# Sequence variants of a nanobody designed against 7,8-dihydroneopterin aldolase

The target is a bacterial 7,8-dihydroneopterin aldolase.

Target sequence: MDKIVIDAIQFHGYHGVSVSERELGQKYEVDIKVGTTNGAFNLKTAGQKDDLKLTLDYAQVVDVVIEIGTQHSYQLFETLANKIAQSILHQFSATEVWVRVKKLSPPIEAEVNFAGVEIYRNKP

Starting nanobody sequence, numbered sequentially rather than by an antibody scheme: QVQLQESGGGLVQAGGSLRLSCAASGRDFDFLNMGWYRQAPGKERELVATISYAGRIKYADSVRGRFTIARDNAKNTVYLQMNSLNPEDTAVYYCNAVQPGAGYGSTEEYWGQGTQVTVSS

Folding the sequences together gives this model.
């Protein structure tokens, strides 16, 4: 299935339960894949016809992710990911979305590239 | 389709207050960007305030500090609290809802019928 892919959308967010996470925040990265079976866009036909009306405006998707990630402070990155997924499904009439949320400076002593969650949501 | 109905307009003396309401019918109100615009006689319609689906608020400079926009997702309603009104605020006030449309760069907009606000000196 063809998908619009947006990798590493970055913003400063205040999600988590620790004082440092909620008061100081950190950099987040969010990866998105958006697909449709019966939705408002058709990537195969859009590519065949060079038709702007059949594709998704990925800049608008980026705006949604940044708005949710910066306007709210959630305790769980599962909640952040779910809010992003539901907003994309409803605002763009997409049928499926993959969302990966990454904390780039998780408050742990071990050195990791990130801690995060990856979810899949769909709309029948 | 989204249908919007404004209420709360009327005549008020300068310095007074009014609260406008805009009730939305339909589903997915929680995901709409909402706003208030106004149009005085002989003038172009102008932005007053917006509130995004996530709560980000913007105001026109002419109303900053005097007007407050808020939304109540449980009631599918957006409000405009207007304080310290002056005659220059006299206009028809319109509720607006916006979401992405089909295709690149497109948007779908919905407008109410408007409610008259008249501020006497």
């Amino acid at each position: 299935m063809d998908k619009i892919v947006i990798d590493a959308i970055q913003f400063h967010g205040y999600h988590g339960v620790s004082v440092s996470e909620r008061e100081l925040g950190q950099k987040y990265e969010v990866d998105i894949k958006v697909g449709t079976t019966n939705g408002a866009f058709n990537l195969k036909t859009a590519g065949q016809k060079d038709d702007l009306k059949l594709t998704l405006d990925y800049a608008q998707v980026v705006d949604v992710v940044i708005e949710i990630g910066t306007q709210h402070s959630y305790q769980l990155f599962e909640t952040l990911a779910n809010k992003i997924a539901q907003s994309i499904l409803h605002q763009f009439s997409a049928t499926e979305v993959w969302v990966r949320v990454k904390k780039l400076s998780p408050p742990i002593e071990a050195e990791v590239n990130f801690a995060g969650v990856e979810i899949y949501r769909n709309k029948p | 389709q989204v249908q919007l109905q404004e209420s709360g307009g009327g005549l008020v003396q300068a310095g007074g207050s009014l609260r406008l309401s805009c009730a939305a019918s339909g589903r997915d109100f929680d995901f709409l960007n909402m706003g208030w615009y106004r149009q005085a006689p002989g003038k172009e319609r102008e932005l007053v305030a917006t509130i995004s689906y996530a709560g980000r608020i913007k105001y026109a400079d002419s109303v900053r500090g005097r007007f407050t926009i808020a939304r109540d997702n449980a009631k599918n309603t957006v409000y405009l609290q207007m304080n310290s009104l002056n005659p220059e605020d006299t206009a028809v006030y319109y509720c607006n809802a916006v979401q992405p449309g089909a295709g690149y760069g497109s948007t779908e907009e919905y407008w109410g019928q408007g409610t008259q606000v008249t501020v006497s000196s």

All structures and changes in binding described here are computed predictions, not experimental measurements.

## 1. Variant p.Gly103Leu

The CDR3 mutation p.Gly103Leu is predicted to impair binding. In the parent sequence, Gly103 lies in glancing contact with target residues Leu52, Lys53, Thr55 and Asp57. With leucine, no binding mode is modelled reliably. The loop may need a residue without a side chain here, either for clearance or to adopt its backbone shape.

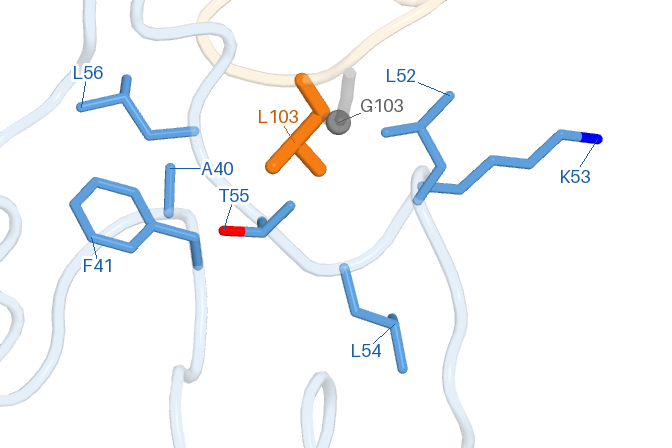
Close-up of p.Gly103Leu near target residues Leu52 to Leu56, with the old side chain in gray, the new one in orange and the target in blue. The close-ups each come from a single predicted structure, whose polar contacts are dashed; only those that persist from model to model count as bonds in the text.

## 2. Variant p.Phe31Arg, p.Ser106Lys

With p.Phe31Arg in CDR1 and p.Ser106Lys in CDR3, predicted binding is reduced. The parent's Phe31 rests against Ser87 and His90 on a target helix, while Ser106 only grazes the target's Gln60. The variant's placement is uncertain. Exchanging a flat ring for a flexible, charged chain could weaken the helix contact, but the two mutations cannot be separated.

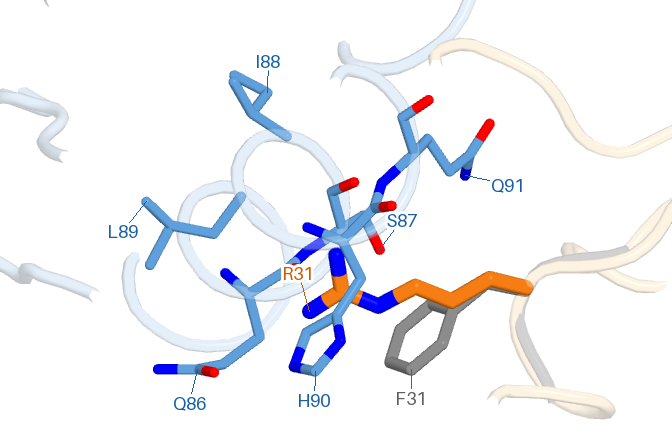
Close-up of p.Phe31Arg near target Ser87, His90 and Gln91, with the variant superimposed on the parent's pose.

## 3. Variant p.Tyr53Phe

The nanobody carrying p.Tyr53Phe in CDR2 is predicted to bind more tightly. Tyr53 lies against target residues Val64, Glu67, Ile68 and Gln91 and donates a hydrogen bond to the Val64 backbone. Phenylalanine gives up that bond but keeps all four packing partners, and the binder's Phe31 now also reaches Gln91. A plain ring probably suits this partly hydrophobic site better, since a buried hydroxyl must shed water and its hydrogen bond may not repay the cost. This variant becomes the parent sequence.

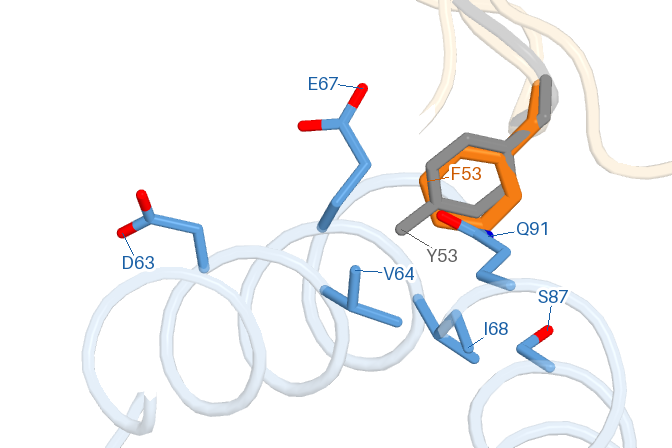
Close-up of p.Tyr53Phe with target Val64, Glu67, Ile68 and Gln91.

## 4. Variant p.Ser52Gly, p.Tyr104Asn

Together, p.Ser52Gly in CDR2 and p.Tyr104Asn in CDR3 are predicted to be highly damaging. The binder's Ser52 hydrogen-bonds to the target's Glu67. Tyr104 packs against target Leu52 and Asp57 and forms a main-chain hydrogen bond with Leu52. Glycine removes the hydroxyl and asparagine removes the ring, so either could explain why no convincing complex emerges.

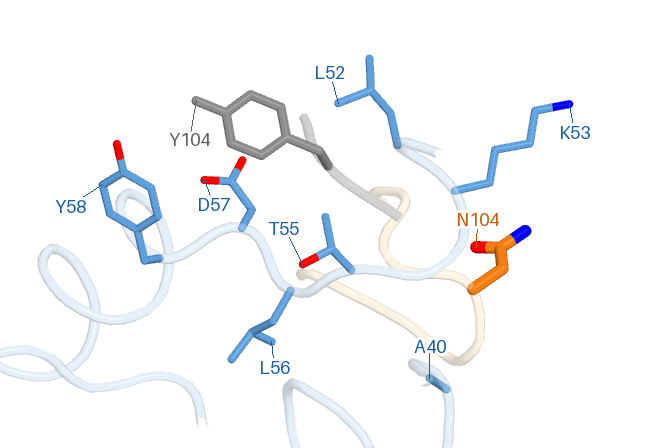
Close-up of p.Tyr104Asn near target Leu52, Lys53 and Asp57, with the variant overlaid on the parent's pose.

## 5. Variant p.Arg27Tyr, p.Ser52His

Combining p.Arg27Tyr in CDR1 with p.Ser52His in CDR2 is predicted to diminish binding sharply. Arg27 has no consistent contact with the target, whereas Ser52 supplies the hydrogen bond to target Glu67. The variant has no dependable pose. Histidine may be too bulky to replace the serine hydroxyl, although an indirect effect of Tyr27 is also possible.

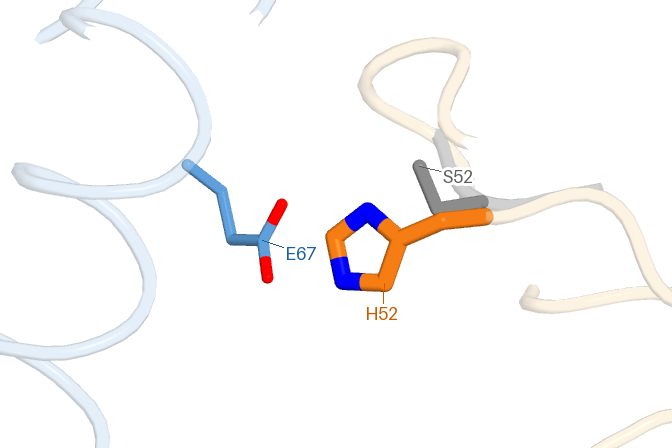
Close-up of p.Ser52His with target Glu67.

## 6. Variant p.Tyr104Leu

Predicted binding is greatly reduced by p.Tyr104Leu alone. The parent's contacts from this position to target Leu52 and Asp57 give way to an uncertain binding mode. Leucine retains hydrophobicity and the backbone groups needed for hydrogen bonding, so the result suggests that tyrosine's broad ring, and perhaps its hydroxyl, helps seat CDR3. The same need could account for variant 4.

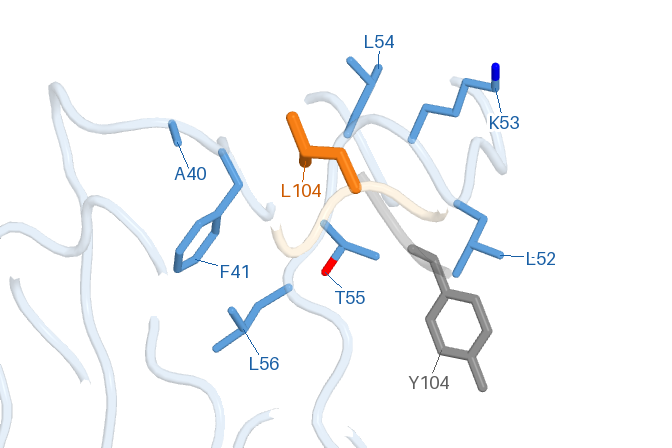
Close-up of p.Tyr104Leu near target Ala40, Phe41 and Leu52 to Leu56.

## 7. Variant p.Pro100Ala, p.Ser106Arg

The CDR3 pair p.Pro100Ala and p.Ser106Arg is predicted to bind more weakly. Pro100 contacts target Gln91 and Phe92, but the smaller alanine reaches only Phe92. In the current parent, the Ser106 backbone hydrogen-bonds to target Gln60, and arginine keeps this bond without adding another. Reduced packing at position 100 is a plausible cause, though neither mutation is examined alone.

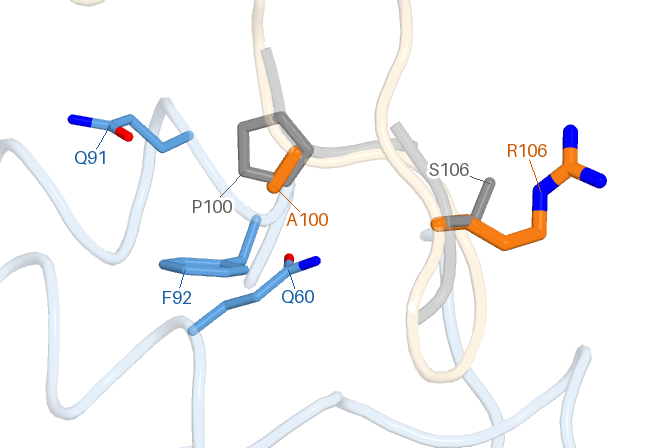
Close-up of p.Pro100Ala and p.Ser106Arg with target Gln60, Gln91 and Phe92.

## 8. Variant p.Arg56Asn, p.Ala102Asn

Introducing p.Arg56Asn in CDR2 and p.Ala102Asn in CDR3 is predicted to impair binding severely. Arg56 lies along target Glu67 and Gln71, forming a salt bridge with Glu67 and a hydrogen bond with Thr70. Ala102 just brushes target Lys53. The variant cannot be placed with confidence. Asparagine lacks arginine's reach and charge, and it may also be too large or polar for position 102.

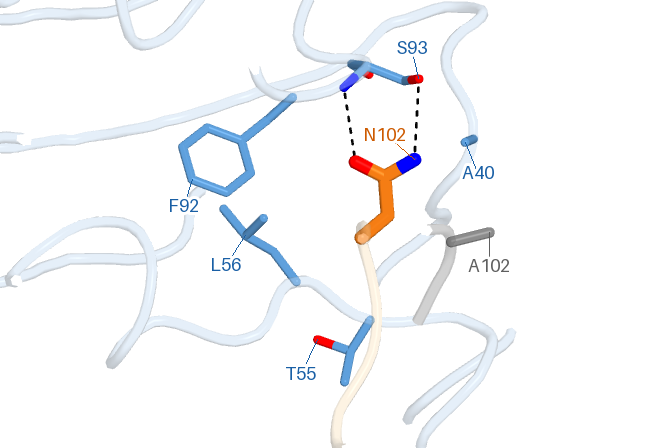
Close-up of p.Ala102Asn near target Ala40, Thr55, Leu56, Phe92 and Ser93.

## 9. Variant p.Arg27Ser, p.Phe53Ile

A variant with p.Arg27Ser in CDR1 and p.Phe53Ile in CDR2 is predicted to bind much more weakly. Arg27 makes no lasting target contact, but Phe53 spans target Val64, Glu67, Ile68 and Gln91. No well-defined complex is obtained. The shorter, branched isoleucine may be unable to cover the surface that the ring does, although a contribution from Ser27 is not excluded.

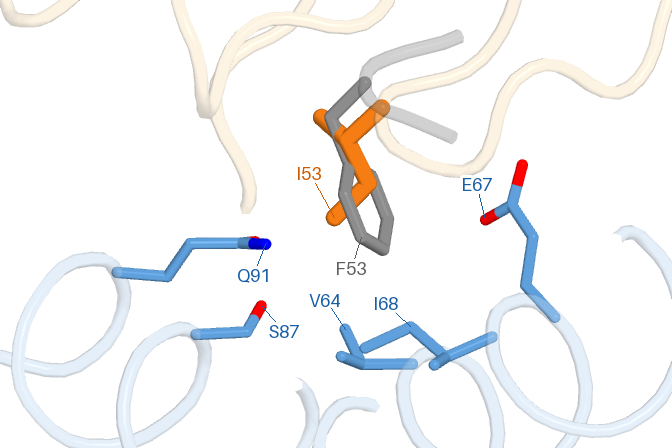
Close-up of p.Phe53Ile with target Val64, Glu67, Ile68 and Gln91.

## 10. Variant p.Gly55Leu

The CDR2 mutation p.Gly55Leu is predicted to be tolerated, leaving binding about the same. Gly55 skims target Gln71, and leucine makes similarly slight contact with Gln71 and His72. The neighbouring Arg56 loses its hydrogen bond to target Thr70. This position appears to sit at the rim of the interface, where added bulk finds room but little to grip. The mutation is not carried forward.

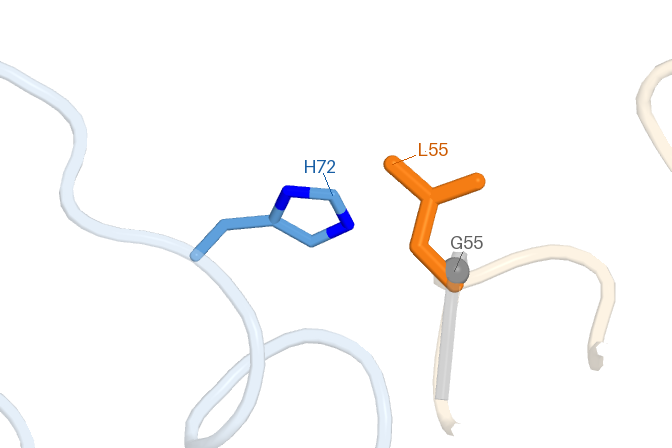
Close-up of p.Gly55Leu with target His72.

## 11. Variant p.Phe31Tyr, p.Pro100Arg

The combination of p.Phe31Tyr in CDR1 and p.Pro100Arg in CDR3 is predicted to boost binding. Tyr31 preserves the ring contacts with target Ser87, His90 and Gln91, dropping one with Gln86. Where proline touches only Gln91 and Phe92, Arg100 also packs against Val64 and hydrogen-bonds to Gln60 and Gln91. Arginine seems well matched to this mixed surface, with a hydrocarbon stem for the nonpolar residues and a polar tip for the glutamines.

Other CDR3 contacts shift too. Ala102 meets target Phe41, and main-chain hydrogen bonds join Ala102 to target Asp57 and Gly103 to target Thr55. The binder's Arg56, Gly105 and Ser106 lose hydrogen bonds to Thr70, Asp57 and Gln60, respectively. The contacts point toward Arg100, but the predicted gain can be assigned only to the pair. Both mutations enter the parent sequence.

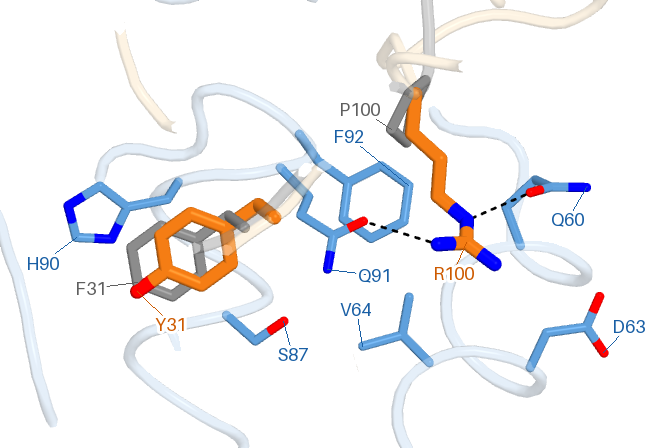
Close-up of p.Pro100Arg and p.Phe31Tyr with target Gln60, Val64, Ser87, His90, Gln91 and Phe92.

## 12. Variant p.Ala54Leu, p.Ala102Asp

With p.Ala54Leu in CDR2 and p.Ala102Asp in CDR3, predicted binding is markedly reduced. Leu54 keeps alanine's contacts with target Glu67 and Gln71 and adds Ile68, but loses the backbone hydrogen bond to His72. Asp102 leaves target Phe41 and Asp57 and instead hydrogen-bonds to Ser93.

The binder's Asp28, Tyr31 and Arg100 gain some packing, yet Ser52 loses its bond to target Glu67 and Phe53 loses contact with Val64 and Glu67. Leucine may push CDR2 out of place, while aspartate's charge is probably ill suited to a site beside Phe41 and the acidic Asp57. New contacts need not compensate for displaced ones.

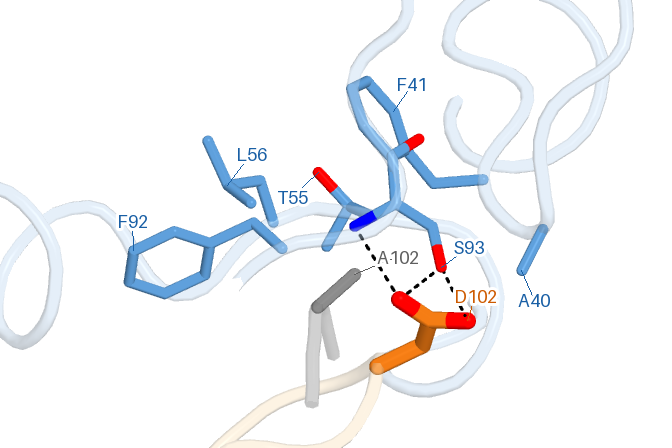
Close-up of p.Ala102Asp near target Ala40, Phe41, Leu56, Phe92 and Ser93.

## 13. Variant p.Phe53Arg, p.Gly103Leu

Pairing p.Phe53Arg in CDR2 with p.Gly103Leu in CDR3 is predicted to be strongly damaging. Phe53 now covers target Val64, Glu67 and Ile68, and Gly103 makes a main-chain hydrogen bond with target Thr55. The variant yields no reliable pose. Arginine would put a charge against a partly hydrophobic patch, but Leu103 is already predicted to be unfavourable in variant 1, so arginine's share is unknown.

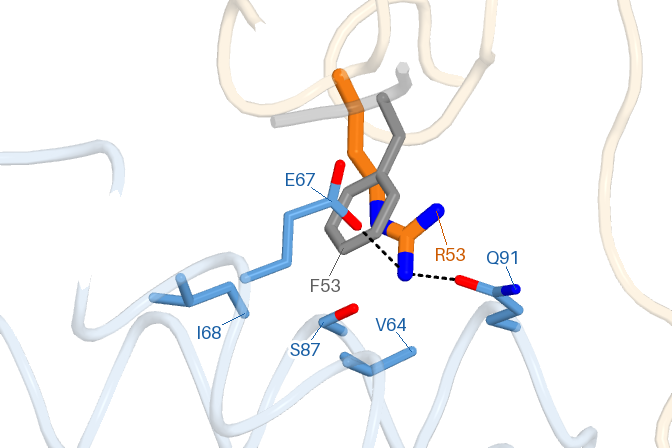
Close-up of p.Phe53Arg with target Val64, Glu67, Ile68 and Gln91.

## 14. Variant p.Thr107Arg

Predicted binding is essentially unchanged by p.Thr107Arg in CDR3. Neither threonine nor arginine makes a persistent contact with the target, consistent with a position outside the interface. The parent sequence is retained.

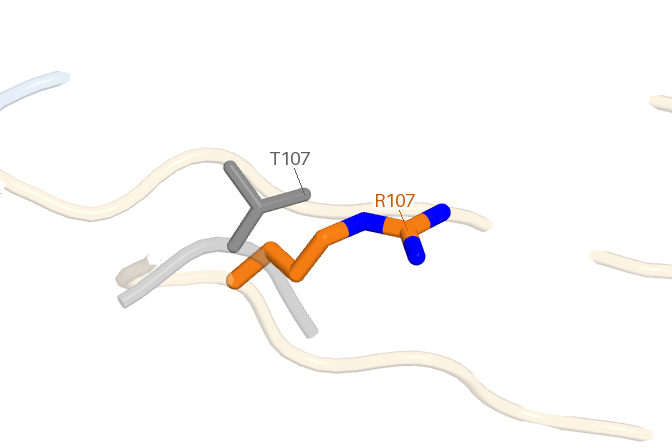
Close-up of p.Thr107Arg, with no target residue near enough to be drawn.

## 15. Variant p.Gly101Lys, p.Thr107Arg

The CDR3 mutations p.Gly101Lys and p.Thr107Arg are together predicted to improve binding. Lys101, like glycine, only brushes target Gln91 and Phe92, and Arg107 still has no stable partner. The gains lie elsewhere: Arg100 forms a salt bridge with target Glu67, Ala102 packs against Leu56, and Tyr104 adds a backbone hydrogen bond to Lys53.

Because Arg107 alone makes little difference, Lys101 is implicated, possibly in concert with it. Its own contacts do not explain the result, though replacing glycine may steady the loop. Both mutations are carried forward.

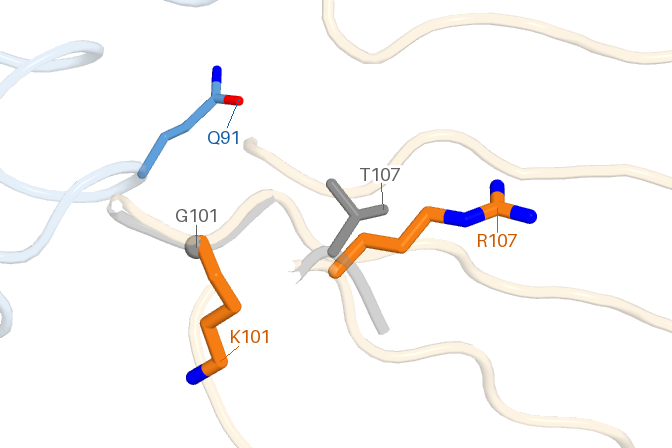
Close-up of p.Gly101Lys and p.Thr107Arg with target Gln91.

## 16. Variant p.Tyr31Asp

The CDR1 mutation p.Tyr31Asp is predicted to diminish binding substantially. Tyr31 lies across target Ser87, His90 and Gln91, whereas the aspartate variant has no trustworthy placement. A short, charged side chain probably cannot replace the ring's broad contact with the helix, an interpretation that also fits the arginine in variant 2.

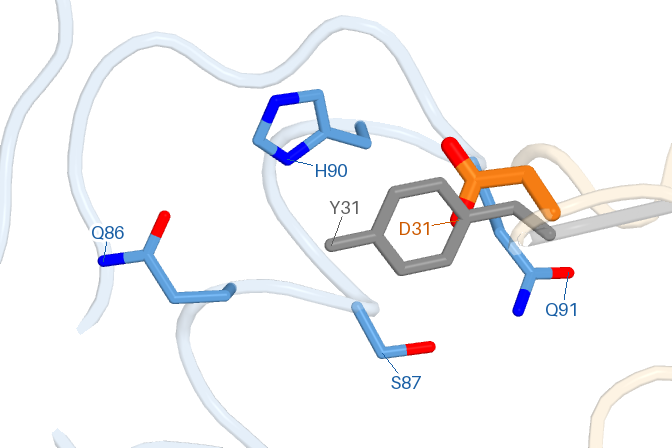
Close-up of p.Tyr31Asp near target Gln86, Ser87, His90 and Gln91, with the variant superimposed on the parent's pose.

## Final design and target preferences

The best design is variant 15, which carries p.Phe31Tyr, p.Tyr53Phe, p.Pro100Arg, p.Gly101Lys and p.Thr107Arg. It is predicted to bind much more tightly than the starting nanobody, with moderate confidence in the modelled interface.

Final sequence: QVQLQESGGGLVQAGGSLRLSCAASGRDFDYLNMGWYRQAPGKERELVATISFAGRIKYADSVRGRFTIARDNAKNTVYLQMNSLNPEDTAVYYCNAVQRKAGYGSREEYWGQGTQVTVSS

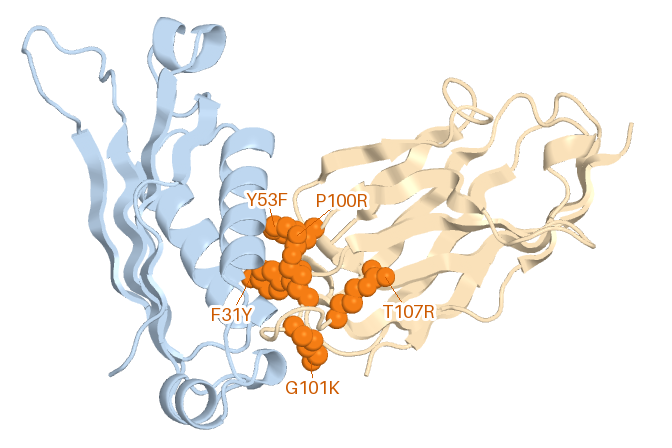
The whole final complex, with the target in pale blue, the nanobody in pale orange and side chains that differ from the start as orange spheres.

The predictions favour aromatic residues at three binder positions: a ring at 31 against target Ser87, His90 and Gln91; phenylalanine rather than tyrosine at 53 against Val64, Glu67 and Ile68; and tyrosine at 104 against Leu52, Thr55 and Asp57. The target's Glu67 is surrounded by the binder's Ser52, Ala54, Arg56 and Arg100, with Arg100 also bridging Gln60, Val64, Gln91 and Phe92. Small residues appear preferable at 102 and 103, where CDR3 pairs its backbone with a target loop, and lysine is favoured at 101 in the presence of Arg107.

The clearest changes to avoid, according to the predictions, are aspartate at 31, leucine at 103 and leucine at 104. Paired mutations also caution, less directly, against replacing Ser52, Arg56 or the ring at 53, and against enlarging Ala54 or Ala102. Positions 55 and 107 accept the larger side chains tried, but neither change alone is predicted to strengthen binding.